# Side-chain replacements in a minibinder against FliS

The target was the flagellar secretion chaperone FliS from Desulfuromonadales: MNAFLNQYQNNQVSTASPERILIMLYDGAIRFANRAKESLAAGDMEGKVDGINRTIAIVTELSTTLDHKVGGQIAAELDALYGFMVRELSRANLKNDSKALESVDGLLRHLRETWVQAIEVVQQDRNNGVAGQRRQGESAAAAI

The starting design was a 66-residue minibinder: MSSNLTRPERIAKILQMFAILQGLAFLIRWLKEDGEEEEAEELEEEKEEEAEDLKEEMEELKEDEQ

This is the structural model for those sequences.
Amino acid sequence: MNAFLNQYQNNQVSTASPERILIMLYDGAIRFANRAKESLAAGDMEGKVDGINRTIAIVTELSTTLDHKVGGQIAAELDALYGFMVRELSRANLKNDSKALESVDGLLRHLRETWVQAIEVVQQDRNNGVAGQRRQGESAAAAI
Amino acid sequence: MSSNLTRPERIAKILQMFAILQGLAFLIRWLKEDGEEEEAEELEEEKEEEAEDLKEEMEELKEDEQ
């Protein structure tokens, strides 16, 4: 059972769109990474370890659910980014490196925004046709 | 016939479809762990359909680059 999703009611998970579930996982990882940053700054080592471990768990879930067969290079690039995050989180935990936590937080936020923008472009394209939507794909390309 | 999508719009659609696939993978795992095998199997069929659609979109992106 995914421990992060257990904090939600069953109907929230079972009725959420698949892409919303992805955003929820990102939001959880960001929240735990920020809790780890705050705990480290306050000298709360137990809270730091807990926040880092919960972030690692979510990023690992993101990595293990990638479909490499269909996703090809996109899946490979995302998996490399998730691997980098786990290594940075481990380093932050061992060395109390707040810059490593900031790096993971920034990357998670960037990827989250990329997913949100992709979803919004698809919705807006259906409403308005193609007019005026020239630069949103740039953020998605940067995430890969 | 090729789509009217610009390259950035097609990349966004591909990423949105990828997000759907990953979300379905989580839901399938969740349902199997909860013992809801029949519902999980229904989602696996949906995931395969989305995967074929994504494959088509990725092929369209490659054709636009030529």

The site was largely helical, with nonpolar target residues such as P18, I21, L22, L25, L78 and W115 alongside the polar T65 and the acidic E19, E61 and D67. The binder laid its first helix across this surface, while its second helix reached target D67 and V70.

All structures and binding outcomes described here were computed, and none was measured. Each variant was compared with the reference, meaning the best design up to that point.

## 1. Q22L

Binder Q22, in the first helix, rested against target L22 and hydrogen-bonded to target T65 and the backbone of L62. Predicted binding with Q22L worsened greatly, and glutamine stayed. The variant could not be placed reliably on the target. Leucine is similar in size but cannot form either hydrogen bond, which probably explains the loss.

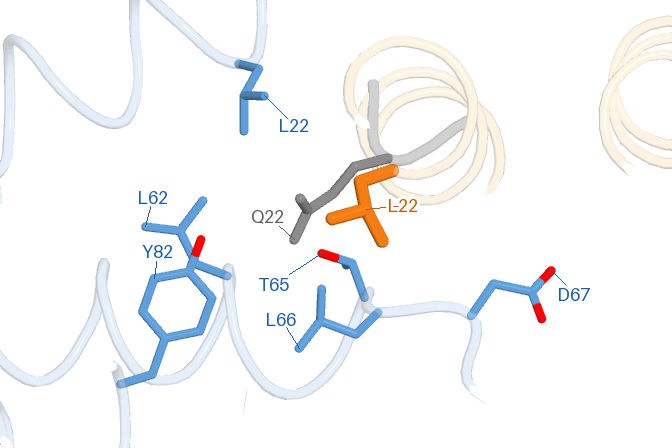
Q22L laid onto the earlier design's pose, with the old side chain gray, the new one orange, and target residues including L22, L62 and T65 blue. Each close-up shows one of several predicted models, with close polar atoms joined by dashes; the text follows the consensus of the predictions, so the two can differ.

## 2. F18N

Binder F18 sat among target L66, G71, I74, A75, L78 and W115. Once F18N was introduced, the design became a far weaker binder in the prediction and was set aside. No dependable pose emerged. A small, polar amide presumably could not fill the hydrophobic pocket that had housed the ring.

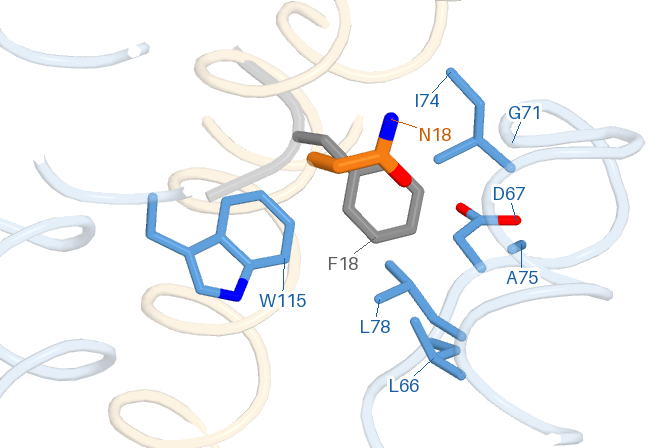
F18N with target L66, I74, L78 and W115.

## 3. A19Y

The methyl group of binder A19 touched target E19 and W115. For A19Y, the model expected binding to fall steeply, so alanine was retained. The bound arrangement was uncertain, but a phenol ring may have needed more room than this close approach allowed.

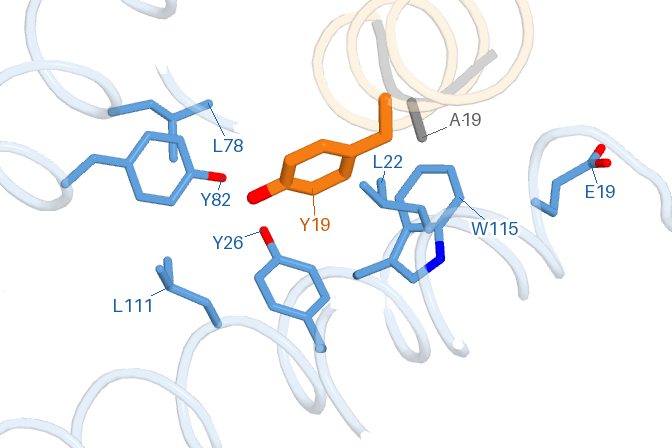
A19Y with target E19, L22, Y82 and W115.

## 4. L24I

Binder L24 lay against target P18. The computed interface for L24I was likely worse than that of the reference, which stood. There was no trustworthy pose to inspect. Since the two residues are isomers, shape was the probable cause: isoleucine branches closer to the backbone.

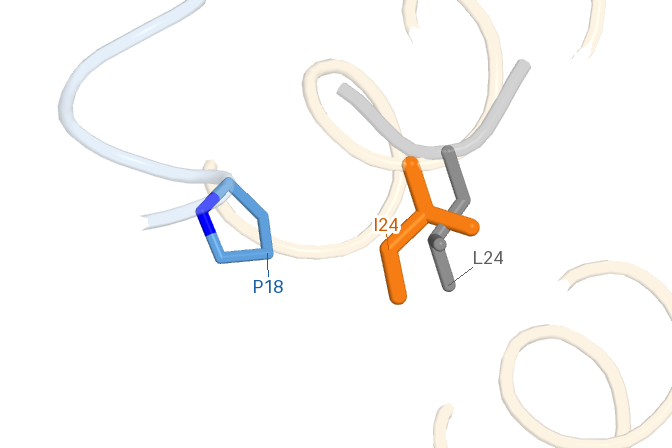
L24I beside target P18.

## 5. L24V

L24V shortened the same binder side chain facing target P18. With this replacement, the prediction was that the binder might well hold the target less avidly, and leucine was kept. The pose was again unresolved. Valine and isoleucine both branch at the β-carbon, so both may have reached the proline less well than leucine or suited this stretch of helix less.

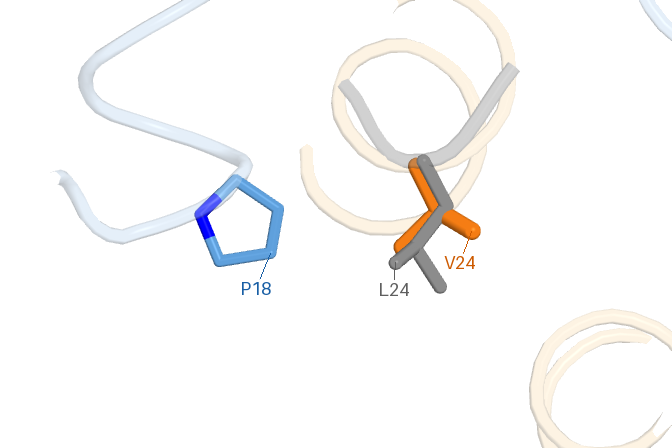
L24V beside target P18.

## 6. A19I

A19I put a branched aliphatic group where the binder's alanine met target E19 and W115. Modelled binding with A19I worsened, and the reference was unchanged. Although no reliable contacts could be assigned, losses with both isoleucine and tyrosine suggested that space here was limited.

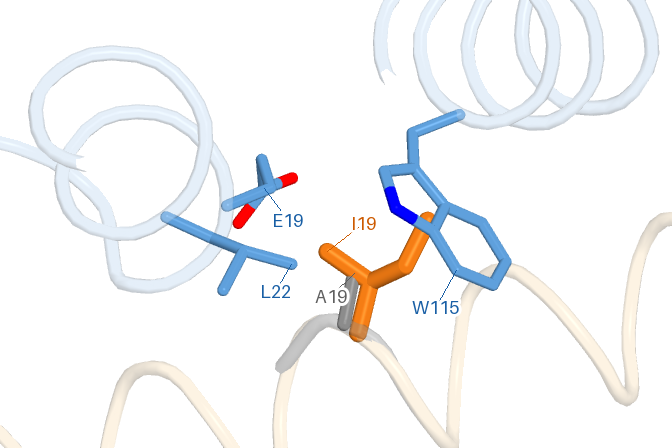
A19I with target E19, L22 and W115.

## 7. I14N

Binder I14, in the first helix, only grazed target I74. Once I14N was introduced, the design was predicted to be a much weaker binder and was dropped. It had no well-defined pose, and so slight an original contact does not explain the loss. Isoleucine may instead have supported the binder's own fold.

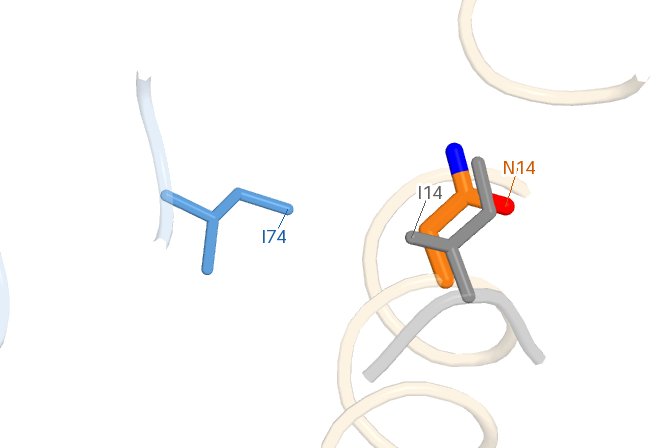
I14N beside target I74.

## 8. I20V

Binder I20 leaned on target P18 and E19. For I20V, the model expected binding to rise sharply, and this variant became the reference.

Valine kept both contacts with one carbon fewer. Nearby, binder Q16 gained a hydrogen bond to target E19, while binder A19 lost its contact with that residue. Trimming the side chain may have let the helix settle more comfortably against the target.

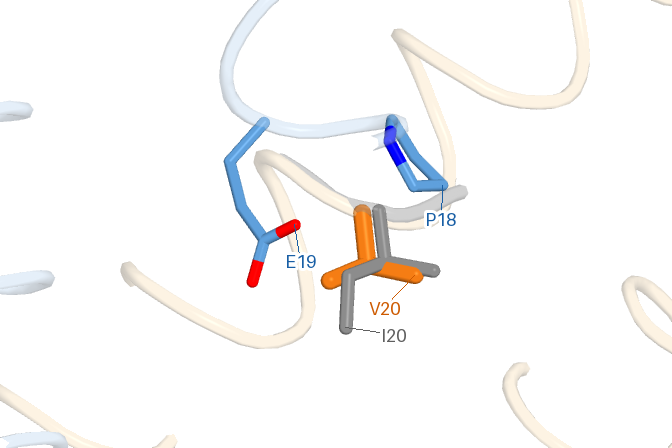
I20V with target P18 and E19.

## 9. W30R

Binder W30, late in the first helix, covered target L5, N10 and V13. The computed interface for W30R was likely on a par with that of the reference, so tryptophan stayed.

Arginine formed a salt bridge with target E61. Binder A19 regained target E19, and binder L27 lost target V13. The new charge pair may have roughly repaid the lost nonpolar packing.

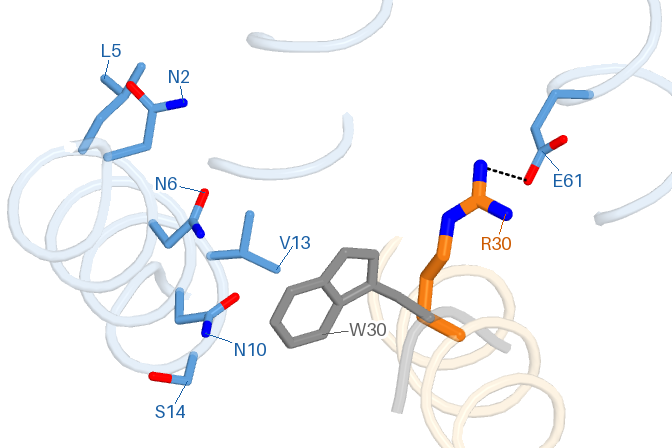
W30R with target L5, N10, V13 and E61.

## 10. F26I

Binder F26 spanned target I21, L25, E61, L62 and T65. With F26I, the model indicated that the binder might well grip the target far more avidly. This variant, carrying I20V as well, became the reference.

Isoleucine touched only target I21, L25 and T65, and the binder shifted. Binder L21 now met target D67, binder W30 exchanged target N10 for Y8 and I21, and binder L27 lost target V13. The benefit plausibly came from this reseating, with a smaller hydrophobic residue allowing its neighbours to pack better.

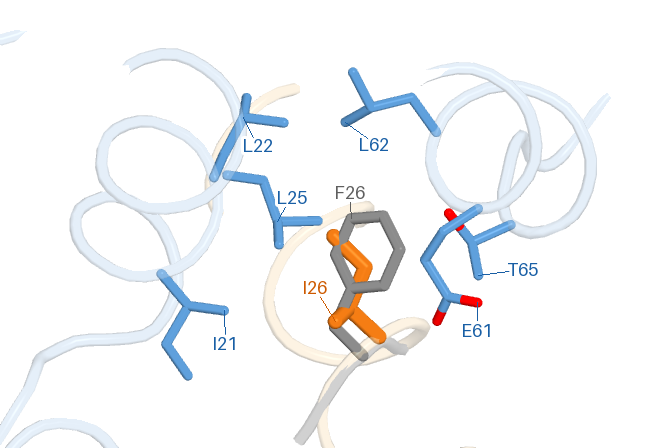
F26I with target I21, L25, E61, L62 and T65.

## 11. N4G

Binder N4 lay in a loop and made no lasting contact with the target. Predicted binding with N4G held, and the replacement was not adopted. Glycine made no stable contact either, consistent with a position that contributed little to recognition.

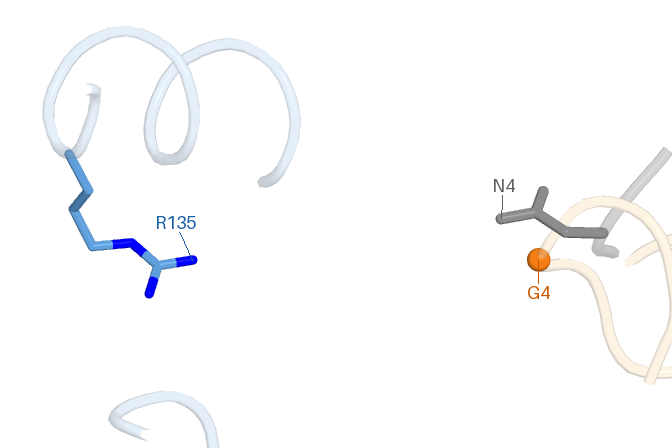
N4G with target R135.

## 12. E33K

In the reference, binder E33 merely brushed target N2. Once E33K was introduced, the design was computed to bind neither more tightly nor more weakly, and glutamate remained.

Lysine found no steady partner. The pose moved, breaking the hydrogen bond from binder R29 to target T64 and separating binder W30 from target Y8. Charge reversal was apparently tolerable at this edge of the site.

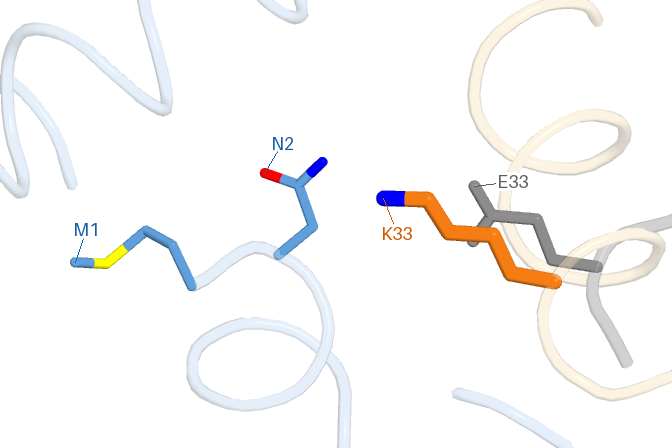
E33K with target M1 and N2.

## 13. K47R

Binder K47, in the second helix, formed a salt bridge with target D67. For K47R, the model expected binding to hold, leaving the reference in place.

Arginine preserved the bridge. Binder M58 gained target G71, while binder A25, W30 and A51 lost target T65, Y8 and V70, respectively. Either positive side chain seemed able to serve the aspartate.

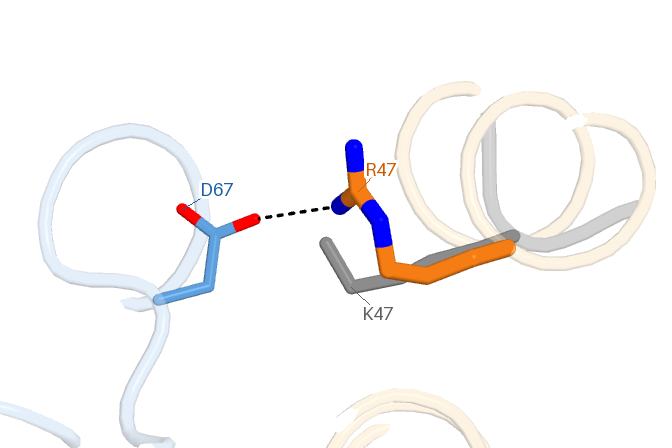
K47R beside target D67.

## 14. E33R

E33R replaced the binder glutamate that skimmed target N2. The modelled interface was likely equal to that of the reference, which was retained. Arginine came only marginally into contact with target E61, and binder R29 added packing and a backbone hydrogen bond at target T64. These peripheral contacts seemed to add little.

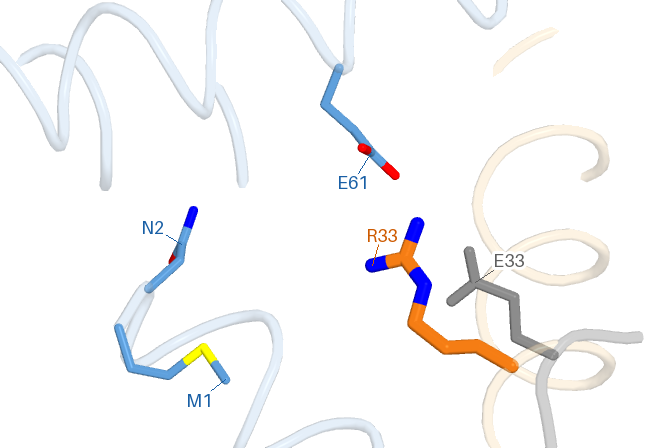
E33R with target M1, N2 and E61.

## 15. E33M

E33M removed the charge from the same binder position near target N2. With methionine, the prediction was that the binder might well engage the target just as before, and the replacement was not kept. The faint N2 contact persisted, while binder R29 lost its hydrogen bond to target T64 and binder W30 lost target Y8. The position probably touched too little for its charge to matter.

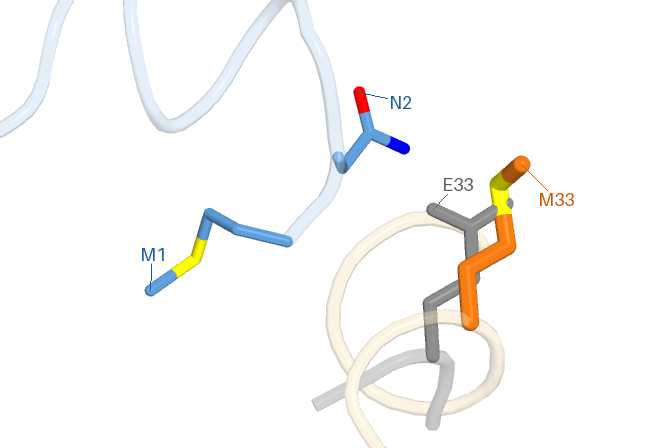
E33M with target M1 and N2.

## 16. Q22W

Binder Q22 still lay against target L22, hydrogen-bonded to T65 and the L62 backbone. Predicted binding with Q22W worsened, and glutamine was kept.

Tryptophan maintained both hydrogen bonds and touched target L22, L62, T65, L66, Y82, L78 and W115. The binder shifted, bringing its L27 onto target Y8 and its L31 onto target L5, but binder F18 lost target A75 and L78. The bulky indole probably disturbed the seating of F18. Taken with Q22L, this suggested a need for both hydrogen bonding and modest size.

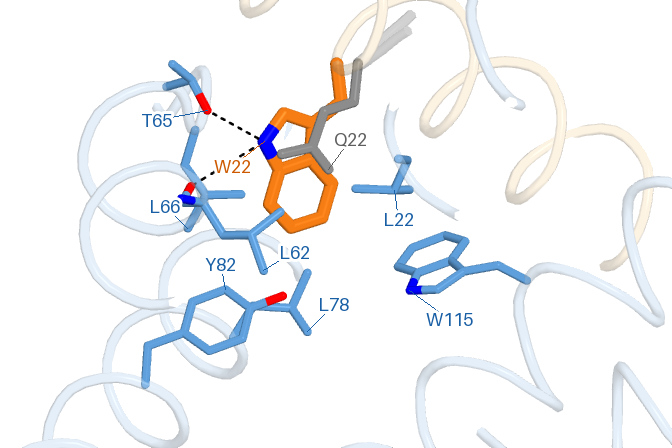
Q22W with target L22, L62, T65, L78 and W115.

## What the target favored

The best design carried I20V and F26I and was predicted to bind far better than the start, with a confidently modelled interface: MSSNLTRPERIAKILQMFAVLQGLAILIRWLKEDGEEEEAEELEEEKEEEAEDLKEEMEELKEDEQ

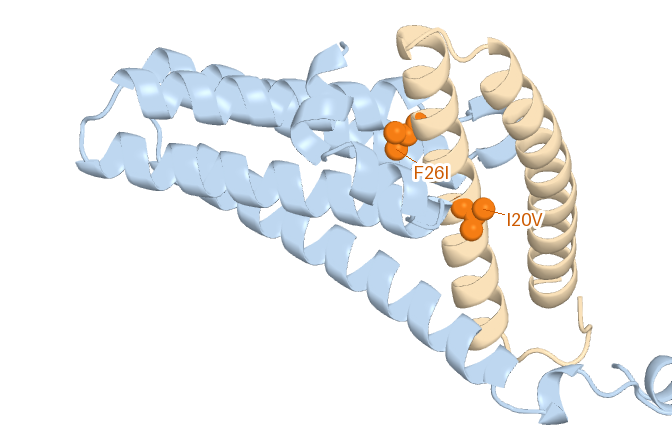
The final complex, with the target pale blue, the binder pale orange, and the changed side chains V20 and I26 as orange spheres.

The predictions favored an interface carried mainly by the binder's first helix. Position 18 called for a large hydrophobic group, here phenylalanine, in the pocket around target L78 and W115. Position 22 called for a slender hydrogen-bonding residue, glutamine, facing target T65 and the L62 backbone. Around them, the preferred binder residues were alanine at 19, valine at 20, leucine at 24 and isoleucine at 26, as well as isoleucine at 14 despite its slight contact.

The binder's periphery was more permissive. Lysine or arginine at 47 paired with target D67, position 30 accepted tryptophan or arginine when tested before F26I, and positions 4 and 33 were indifferent to the replacements tried.

The predictions argued against asparagine at 14 or 18, bulk at 19, a nonpolar or oversized residue at 22, and β-branching at 24. Both gains came from making a hydrophobic side chain smaller, which suggests that this surface rewarded fit more than size.